The target, the cell division protein ZapA from Gammaproteobacteria: MFEVKIILGENSYPLKISSKIVSDAQDYFNKLDADMNKGWKMSKSWVDNPNQVQRCQIVADRLFTSVHLGKKETAILMAAYILNQMPDVKTIDIDTTGNMEDTIFLKE

The starting design, a 67-residue minibinder: MTREEKRRLYKAIMAEATKALNILDPKLKVALAGGDEESRAGIAYYADEITKAFDIYNHNRRLLAAL

A model of the two together, with the target as the first chain:
């Protein structure tokens, strides 16, 4: 069981992510990586092959939308991708201004 | 198109994406509760469809913000 805190401006949202979900979602995570392997338009520029932090920032933009729209299961899957990549992350401070590269991953 | 016509268009596209998400969300919830290969295939399928809808939503959200 993973726990992670999502910060959206002044608001904080705890998420619990089971190891079962991470295990069951590997095919989906592979598809996310396959799409990002093609290159990605991050907020300011095209990135030919996003690195691990950049991929987590791309996914965190969807995590923001999931929370904003009240889609809890999707939020859990997006957080699960990030925790699969960076298992020591405890807080995701998500950019809310459209500059996804400003999203910060914190170990405490 | 005028600025106001663009605003209405981008909002309409975002609303349609939200309708798709409302249909897909409970399907993903069911798939996540399962424990077999069919459930895992469902996760991959429905999460991928959700991702497409999110990308449409976010693309138009950014266009709307730039008006």
């Amino acid at each position: 069981m993973f726990e992670v805190k999502i910060i959206l401006g002044e608001n904080s949202y705890p998420l619990k992510i089971s190891s079962k979900i991470v295990s069951d979602a590997q095919d989906y995570f592979n598809k996310l990586d396959a799409d990002m392997n093609k290159g990605w338009k991050m907020s300011k520029s095209w990135v030919d092959n996003p690195n691990q932090v950049q991929r987590c920032q791309i996914v965190a933009d969807r995590l923001f939308t999931s929370v904003h729209l009240g889609k809890k299961e999707t939020a859990i899957l997006m957080a699960a991708y990030i925790l699969n990549q960076m298992p020591d992350v405890k807080t995701i401070d998500i950019d809310t201004t459209g500059n996804m590269e400003d999203t910060i991953f914190l170990k405490e | 198109m005028t600025r106001e016509e663009k605003r209405r268009l981008y909002k309409a596209i975002m609303a349609e994406a939200t309708k798709a998400l409302n249909i897909l969300d409970p399907k993903l919830k069911v798939a996540l509760a399962g424990g077999d290969e069919e459930s895992r295939a469902g996760i991959a399928y429905y999460a991928d469809e959700i991702t497409k809808a999110f990308d449409i939503y976010n693309h138009n959200r950014r266009l709307l913000a730039a008006l």

The site was largely helical. It combined nonpolar and aromatic target residues (Ile21, Tyr28, Ile76, Leu77, Met78) with polar Thr65 and Thr74 and charged residues such as Lys20, Asp24, Arg62, Lys71 and Glu73. The binder met it with two helices and their connecting loop.

All structures and binding effects here were computed, not measured. Each mutant was made from, and compared with, the best design so far, called the reference.

## Mutant 1: K29N

Binder Lys29, in helix 1, rested against target Glu73. With K29N, predicted binding was essentially unchanged from the reference. Asparagine kept that contact, suggesting that a positive charge was unnecessary here.

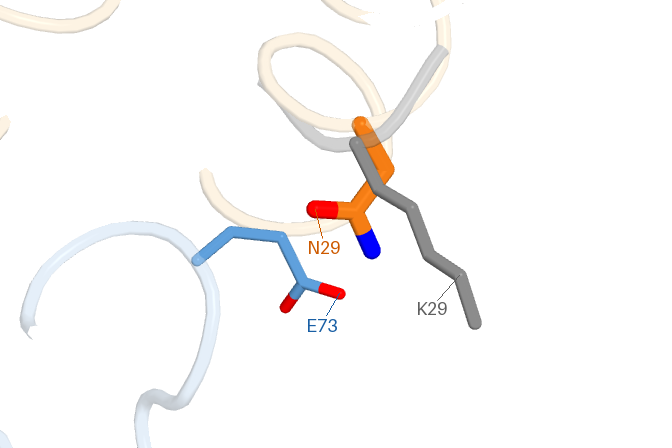
K29N beside target Glu73, with the old side chain gray, the new one orange and target residues blue. These views use one predicted model apiece and draw its polar contacts as dashes; the text counts only contacts that most of the models share.

## Mutant 2: A33I

Binder Ala33, at the end of helix 1, only grazed target Lys20. The A33I mutant's predicted affinity stayed level with the reference. Isoleucine made equally little contact, so its extra bulk apparently went unused.

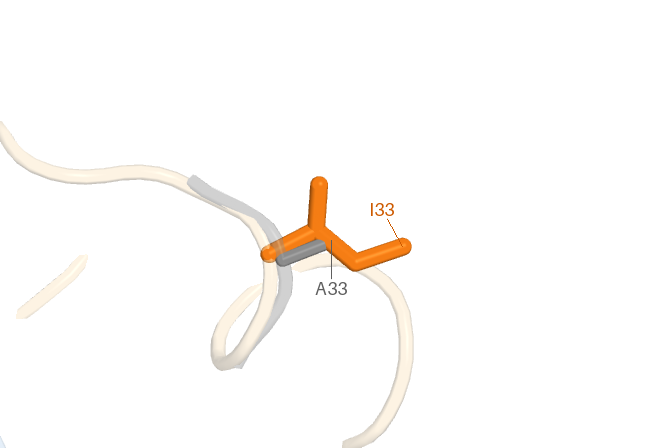
A33I, with no target residue near enough to draw.

## Mutant 3: N58S

Binder Asn58, in helix 2, lay against target Thr65 and hydrogen-bonded to it. In the model, N58S left the interface about as strong. Serine gave up the packing but kept the bond, which may have been enough.

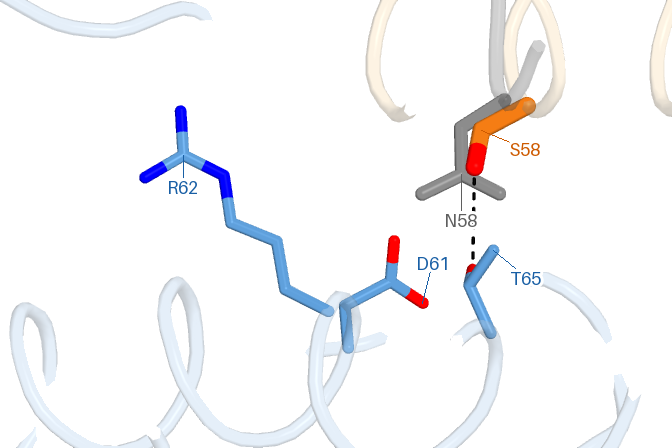
N58S with target Asp61, Arg62 and Thr65.

## Mutant 4: N22G

Binder Asn22, in helix 1, hydrogen-bonded to target Lys71. With N22G, computed binding held steady. The bond vanished, but binder Asp25 formed a salt bridge with the same lysine, possibly compensating.

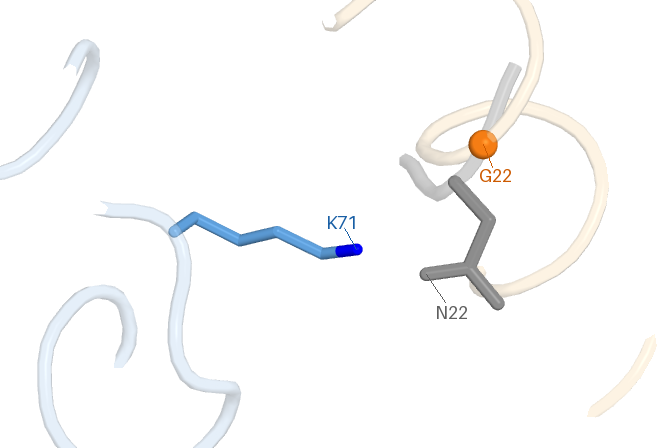
N22G beside target Lys71.

## Mutant 5: R7K

Binder Arg7, early in helix 1, had no lasting contact with the target. The R7K mutant's expected affinity roughly matched the reference, still the starting design. Lysine preserved the charge and likewise stayed clear of the interface.

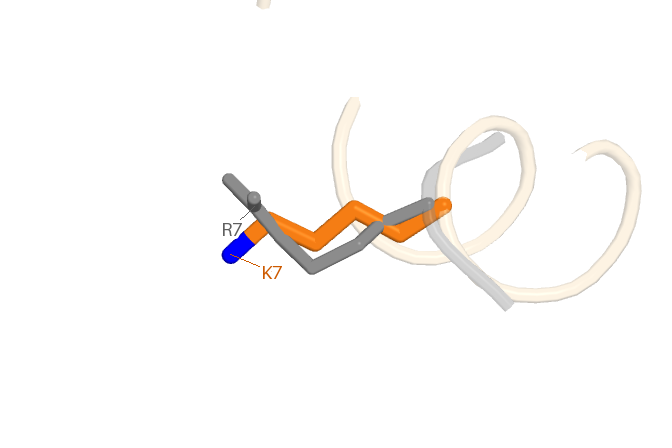
R7K, with no target residue in drawing range.

## Mutant 6: A47G

Binder Ala47, in helix 2, sat against target Tyr28. The model indicated that A47G strengthened the interface, and this mutant became the reference.

Glycine only brushed target Tyr28 and Leu77. On the other helix, binder Asp25 gained hydrogen bonds to the backbone and side chain of target Thr74 and exchanged a like-charge approach to target Glu73 for packing. Binder Asp48 lost its salt bridge to target Lys31. Glycine usually costs helix stability, but removing the methyl group may have let the binder settle more favorably.

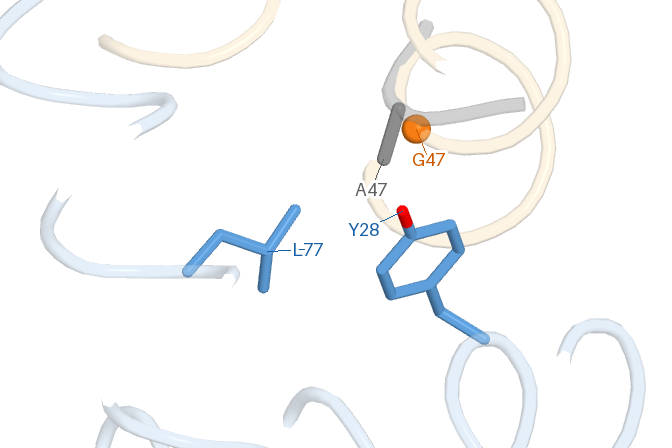
A47G with target Tyr28 and Leu77.

## Mutant 7: L32F

Binder Leu32, in helix 1, touched target Ile21 and made a backbone hydrogen bond to target Lys20. With L32F, predicted binding improved, and the edit was carried forward alongside A47G.

Phenylalanine lacked that bond but reached across target Ile21, Glu73 and Ile76. Binder Asp36 gained a salt bridge to target Lys20, although it also neared the like charge of target Asp24. The broad ring probably helped by covering more nonpolar surface.

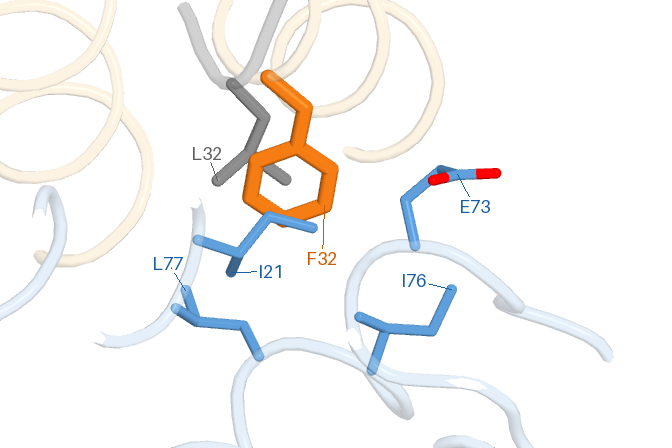
L32F with target Ile21, Glu73, Ile76 and Leu77.

## Mutant 8: G35Y

Binder Gly35, in the loop, scarcely reached target Lys20. The G35Y mutant's predicted affinity sank far below the reference. The binder could not be placed reliably, so contacts offered no explanation. The turn may need backbone angles that glycine adopts more easily than tyrosine.

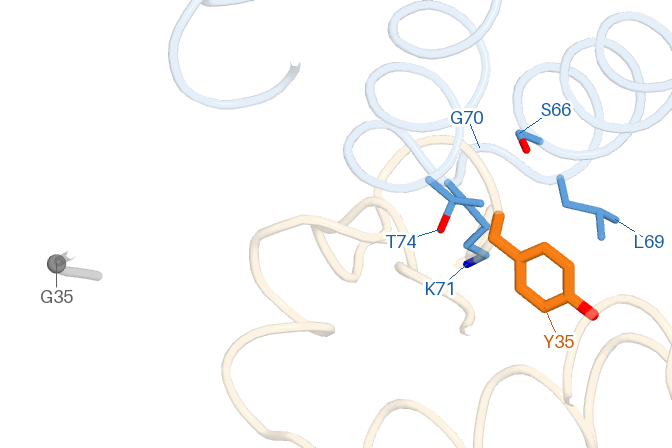
G35Y laid onto the reference pose, with target Ser66, Leu69, Gly70, Lys71 and Thr74.

## Mutant 9: L28H

Binder Leu28, in helix 1, nestled against target Glu73 and Leu77. In the model, L28H greatly weakened the interface. Histidine lost the contact with target Leu77, and binder Asp25 lost its bonds to the backbone of target Glu73 and Thr74. A polar ring probably suited this hydrophobic spot poorly and disturbed the neighboring bonds.

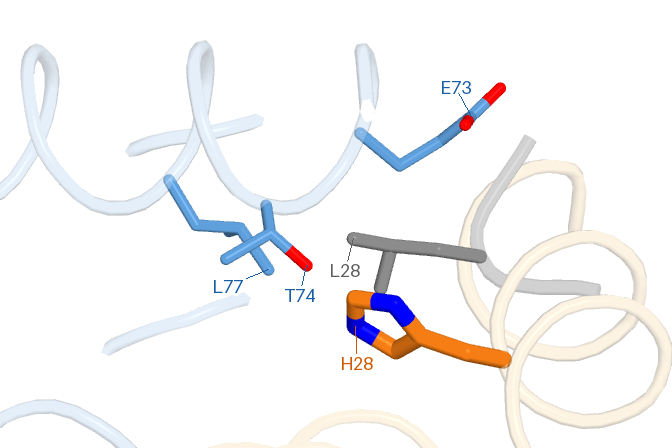
L28H with target Glu73, Thr74 and Leu77.

## Mutant 10: R61L

Binder Arg61, late in helix 2, formed a salt bridge with target Asp61. With R61L, predicted binding remained about the same. Leucine found no steady partner, suggesting that the bridge had contributed little, as is common for ion pairs exposed to water.

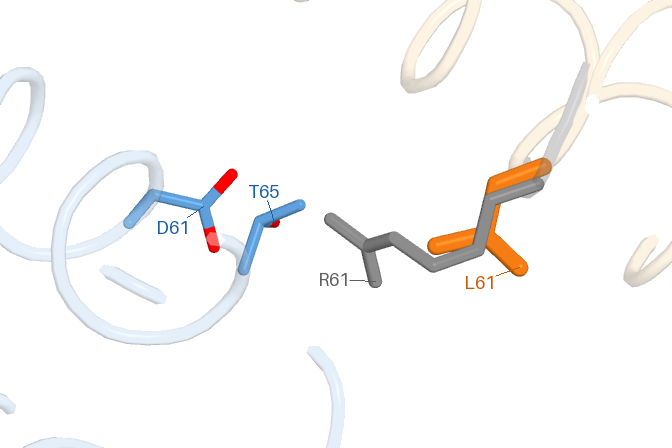
R61L with target Asp61 and Thr65.

## Mutant 11: D25L

Binder Asp25, in helix 1, touched target Lys71 and Glu73, and hydrogen-bonded to the target's Glu73 and Thr74 backbone and Thr74 side chain. The D25L mutant's computed affinity fell below the reference. Leucine lay against target Lys71 and Thr74 but could not make those bonds, and salt bridges to target Lys20 and Lys31 also disappeared. Packing apparently could not replace the carboxylate's polar network.

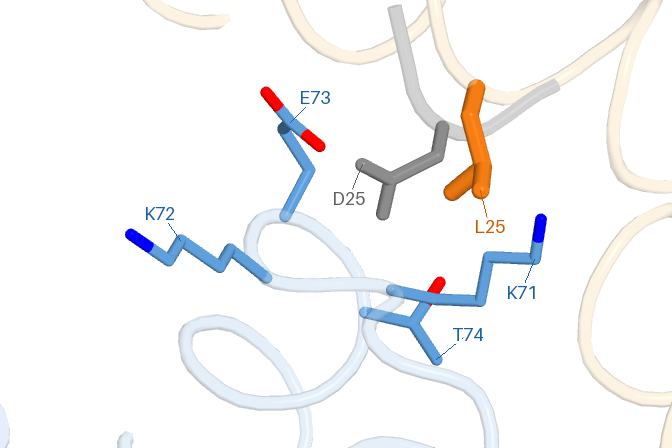
D25L with target Lys71, Lys72, Glu73 and Thr74.

## Mutant 12: I50Q

Binder Ile50, in helix 2, leaned on target Thr74. The model indicated that I50Q weakened the interface. Glutamine kept the contact and even added a hydrogen bond to that threonine. The bond may not have repaid the cost of stripping water from a long, flexible polar side chain.

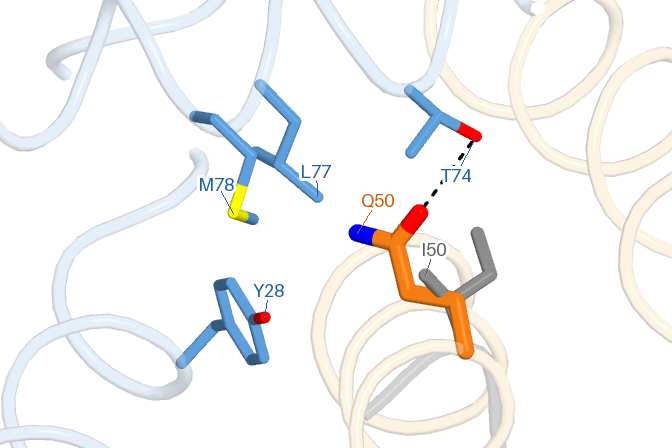
I50Q with target Tyr28, Thr74, Leu77 and Met78.

## Mutant 13: L21E

Binder Leu21, in helix 1, only skimmed target Leu69 and Lys71. With L21E, predicted binding deteriorated sharply. No dependable arrangement of the complex emerged, leaving the cause uncertain. Leucine may support the binder's own hydrophobic core, where a charge would be disruptive.

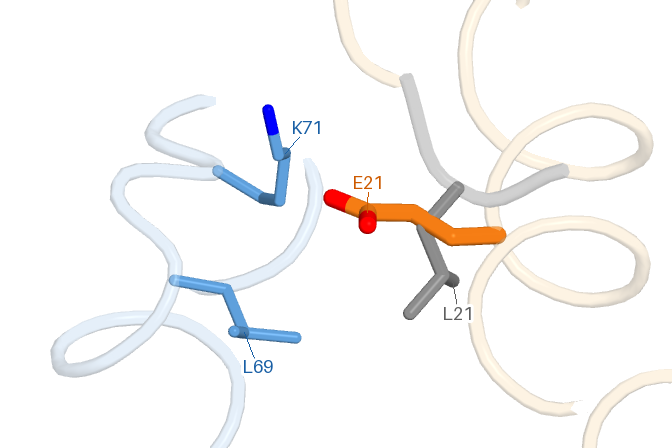
L21E laid onto the reference pose, with target Leu69 and Lys71.

## Mutant 14: I50T

Binder Ile50, still resting on target Thr74, was changed to threonine. The I50T mutant's predicted affinity stayed level with the reference. The contact survived, although binder Asp25 traded its bond with the target Thr74 side chain for packing. Threonine branches at the beta carbon, as isoleucine does and glutamine does not, so compact shape may matter more here than strict hydrophobicity.

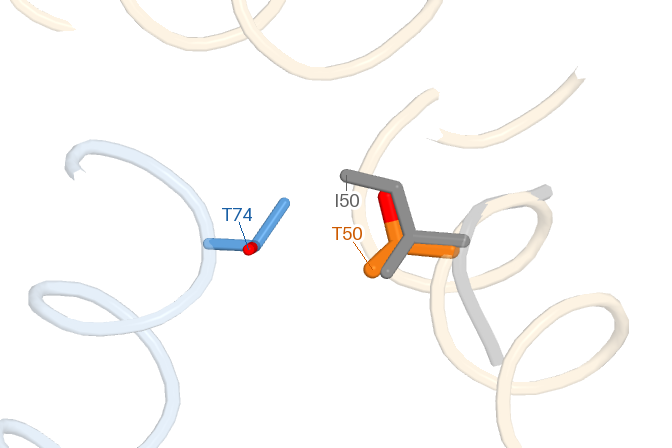
I50T beside target Thr74.

## Mutant 15: L9Y

Binder Leu9, in helix 1, made no persistent target contact. In the model, L9Y left interface strength intact. Tyrosine did not engage the target either, which likely explained the indifference.

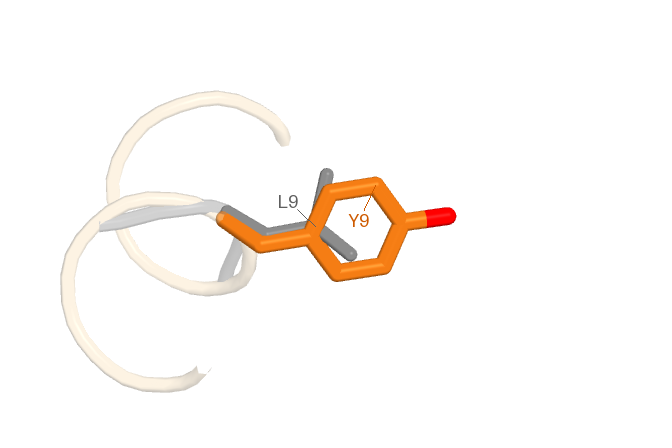
L9Y, with no target residue close enough to show.

## Mutant 16: R40K

Binder Arg40, in helix 2, lightly touched target Asp24 in the reference. With R40K, computed binding was effectively unchanged. Lysine settled against that aspartate, and keeping a positive charge nearby probably made the two interchangeable.

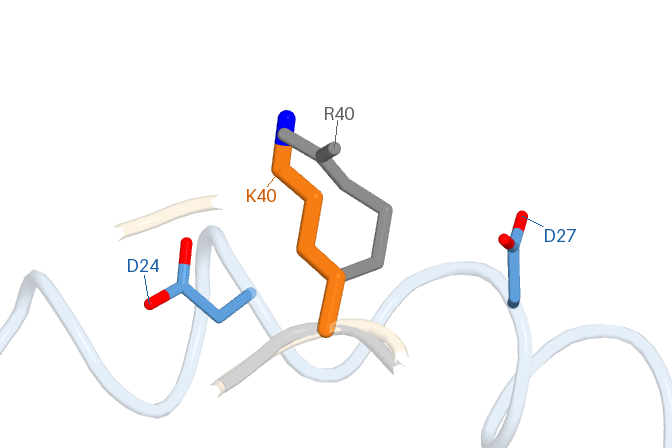
R40K with target Asp24 and Asp27.

## Mutant 17: D48W

Binder Asp48, in helix 2, lay against target Lys31, their salt bridge having returned in the current reference. The D48W mutant's expected affinity remained comparable. Tryptophan spread over target Lys31, Leu32 and Asp35, but the wider contact may only have offset the lost bridge.

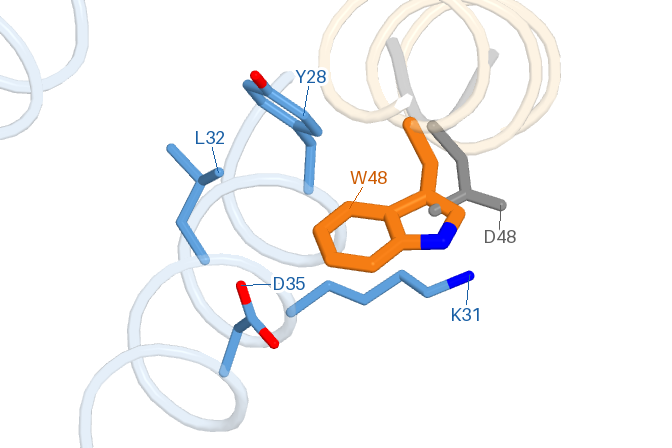
D48W with target Tyr28, Lys31, Leu32 and Asp35.

## Mutant 18: R61S

Binder Arg61, paired with target Asp61, was shortened to serine. The model indicated that R61S left the interface about as strong. Like leucine, serine made no stable target contact, again suggesting a dispensable salt bridge.

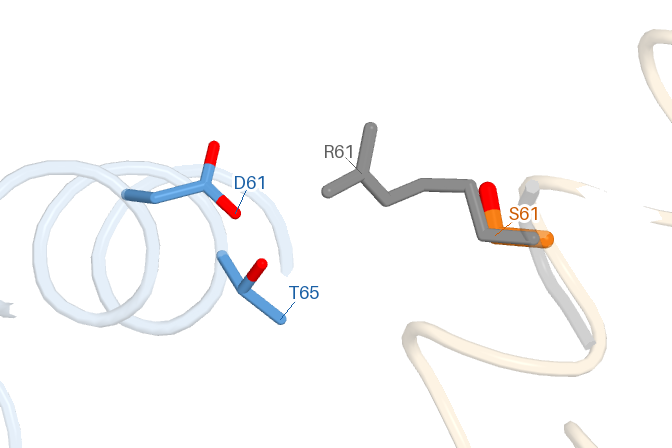
R61S with target Asp61 and Thr65.

## Mutant 19: G47L

Binder Gly47 hydrogen-bonded through its backbone to target Tyr28 in the reference. With G47L, predicted binding deteriorated greatly. Leucine contacted target Tyr28 and Leu77, but binder Phe32 lost target Glu73 and Ile76, and binder Asp25 lost its bond to the target Glu73 backbone. Since glycine outranked both alanine and leucine, a side chain here probably acted as a wedge between the proteins.

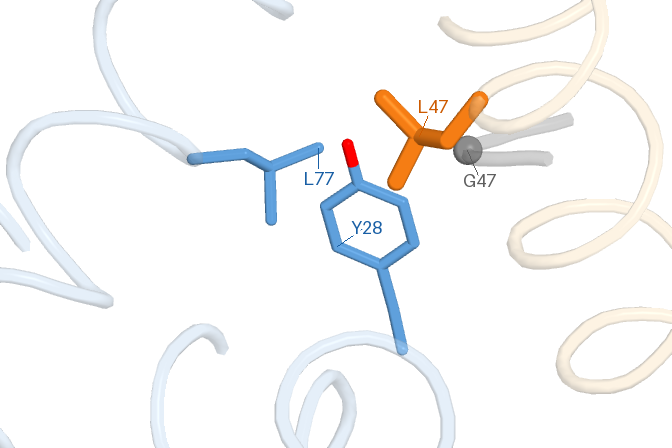
G47L with target Tyr28 and Leu77.

## The best design

The best design carried A47G and L32F. Its predicted binding was far better than that of the start, and its interface was modelled with confidence.

Its sequence: MTREEKRRLYKAIMAEATKALNILDPKLKVAFAGGDEESRAGIAYYGDEITKAFDIYNHNRRLLAAL

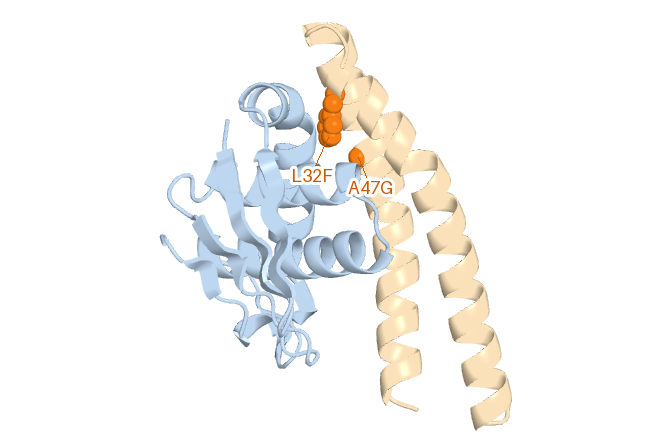
The whole final complex, with the target pale blue, the binder pale orange and the A47G and L32F edits as orange spheres.

## What ZapA wants from a binder

The predictions favored glycine at binder position 47, facing target Tyr28, and an aromatic ring at position 32, spanning target Ile21 and Ile76. They also favored hydrophobic binder Leu28 against target Leu77, a hydrogen-bond acceptor such as binder Asp25 at target Glu73 and Thr74, and a compact, branched residue at binder position 50. Binder Thr51, Phe54, Asp55 and Tyr57 extended the interface but were never varied.

Binder positions 7, 9, 22, 29, 33, 40, 48, 58 and 61 tolerated the edits tried, without predicted gain. The predictions argued against bulk at binder position 47 or in the loop at 35, a negative charge at 21, a polar ring at 28, a nonpolar residue at 25 and a long polar side chain at 50.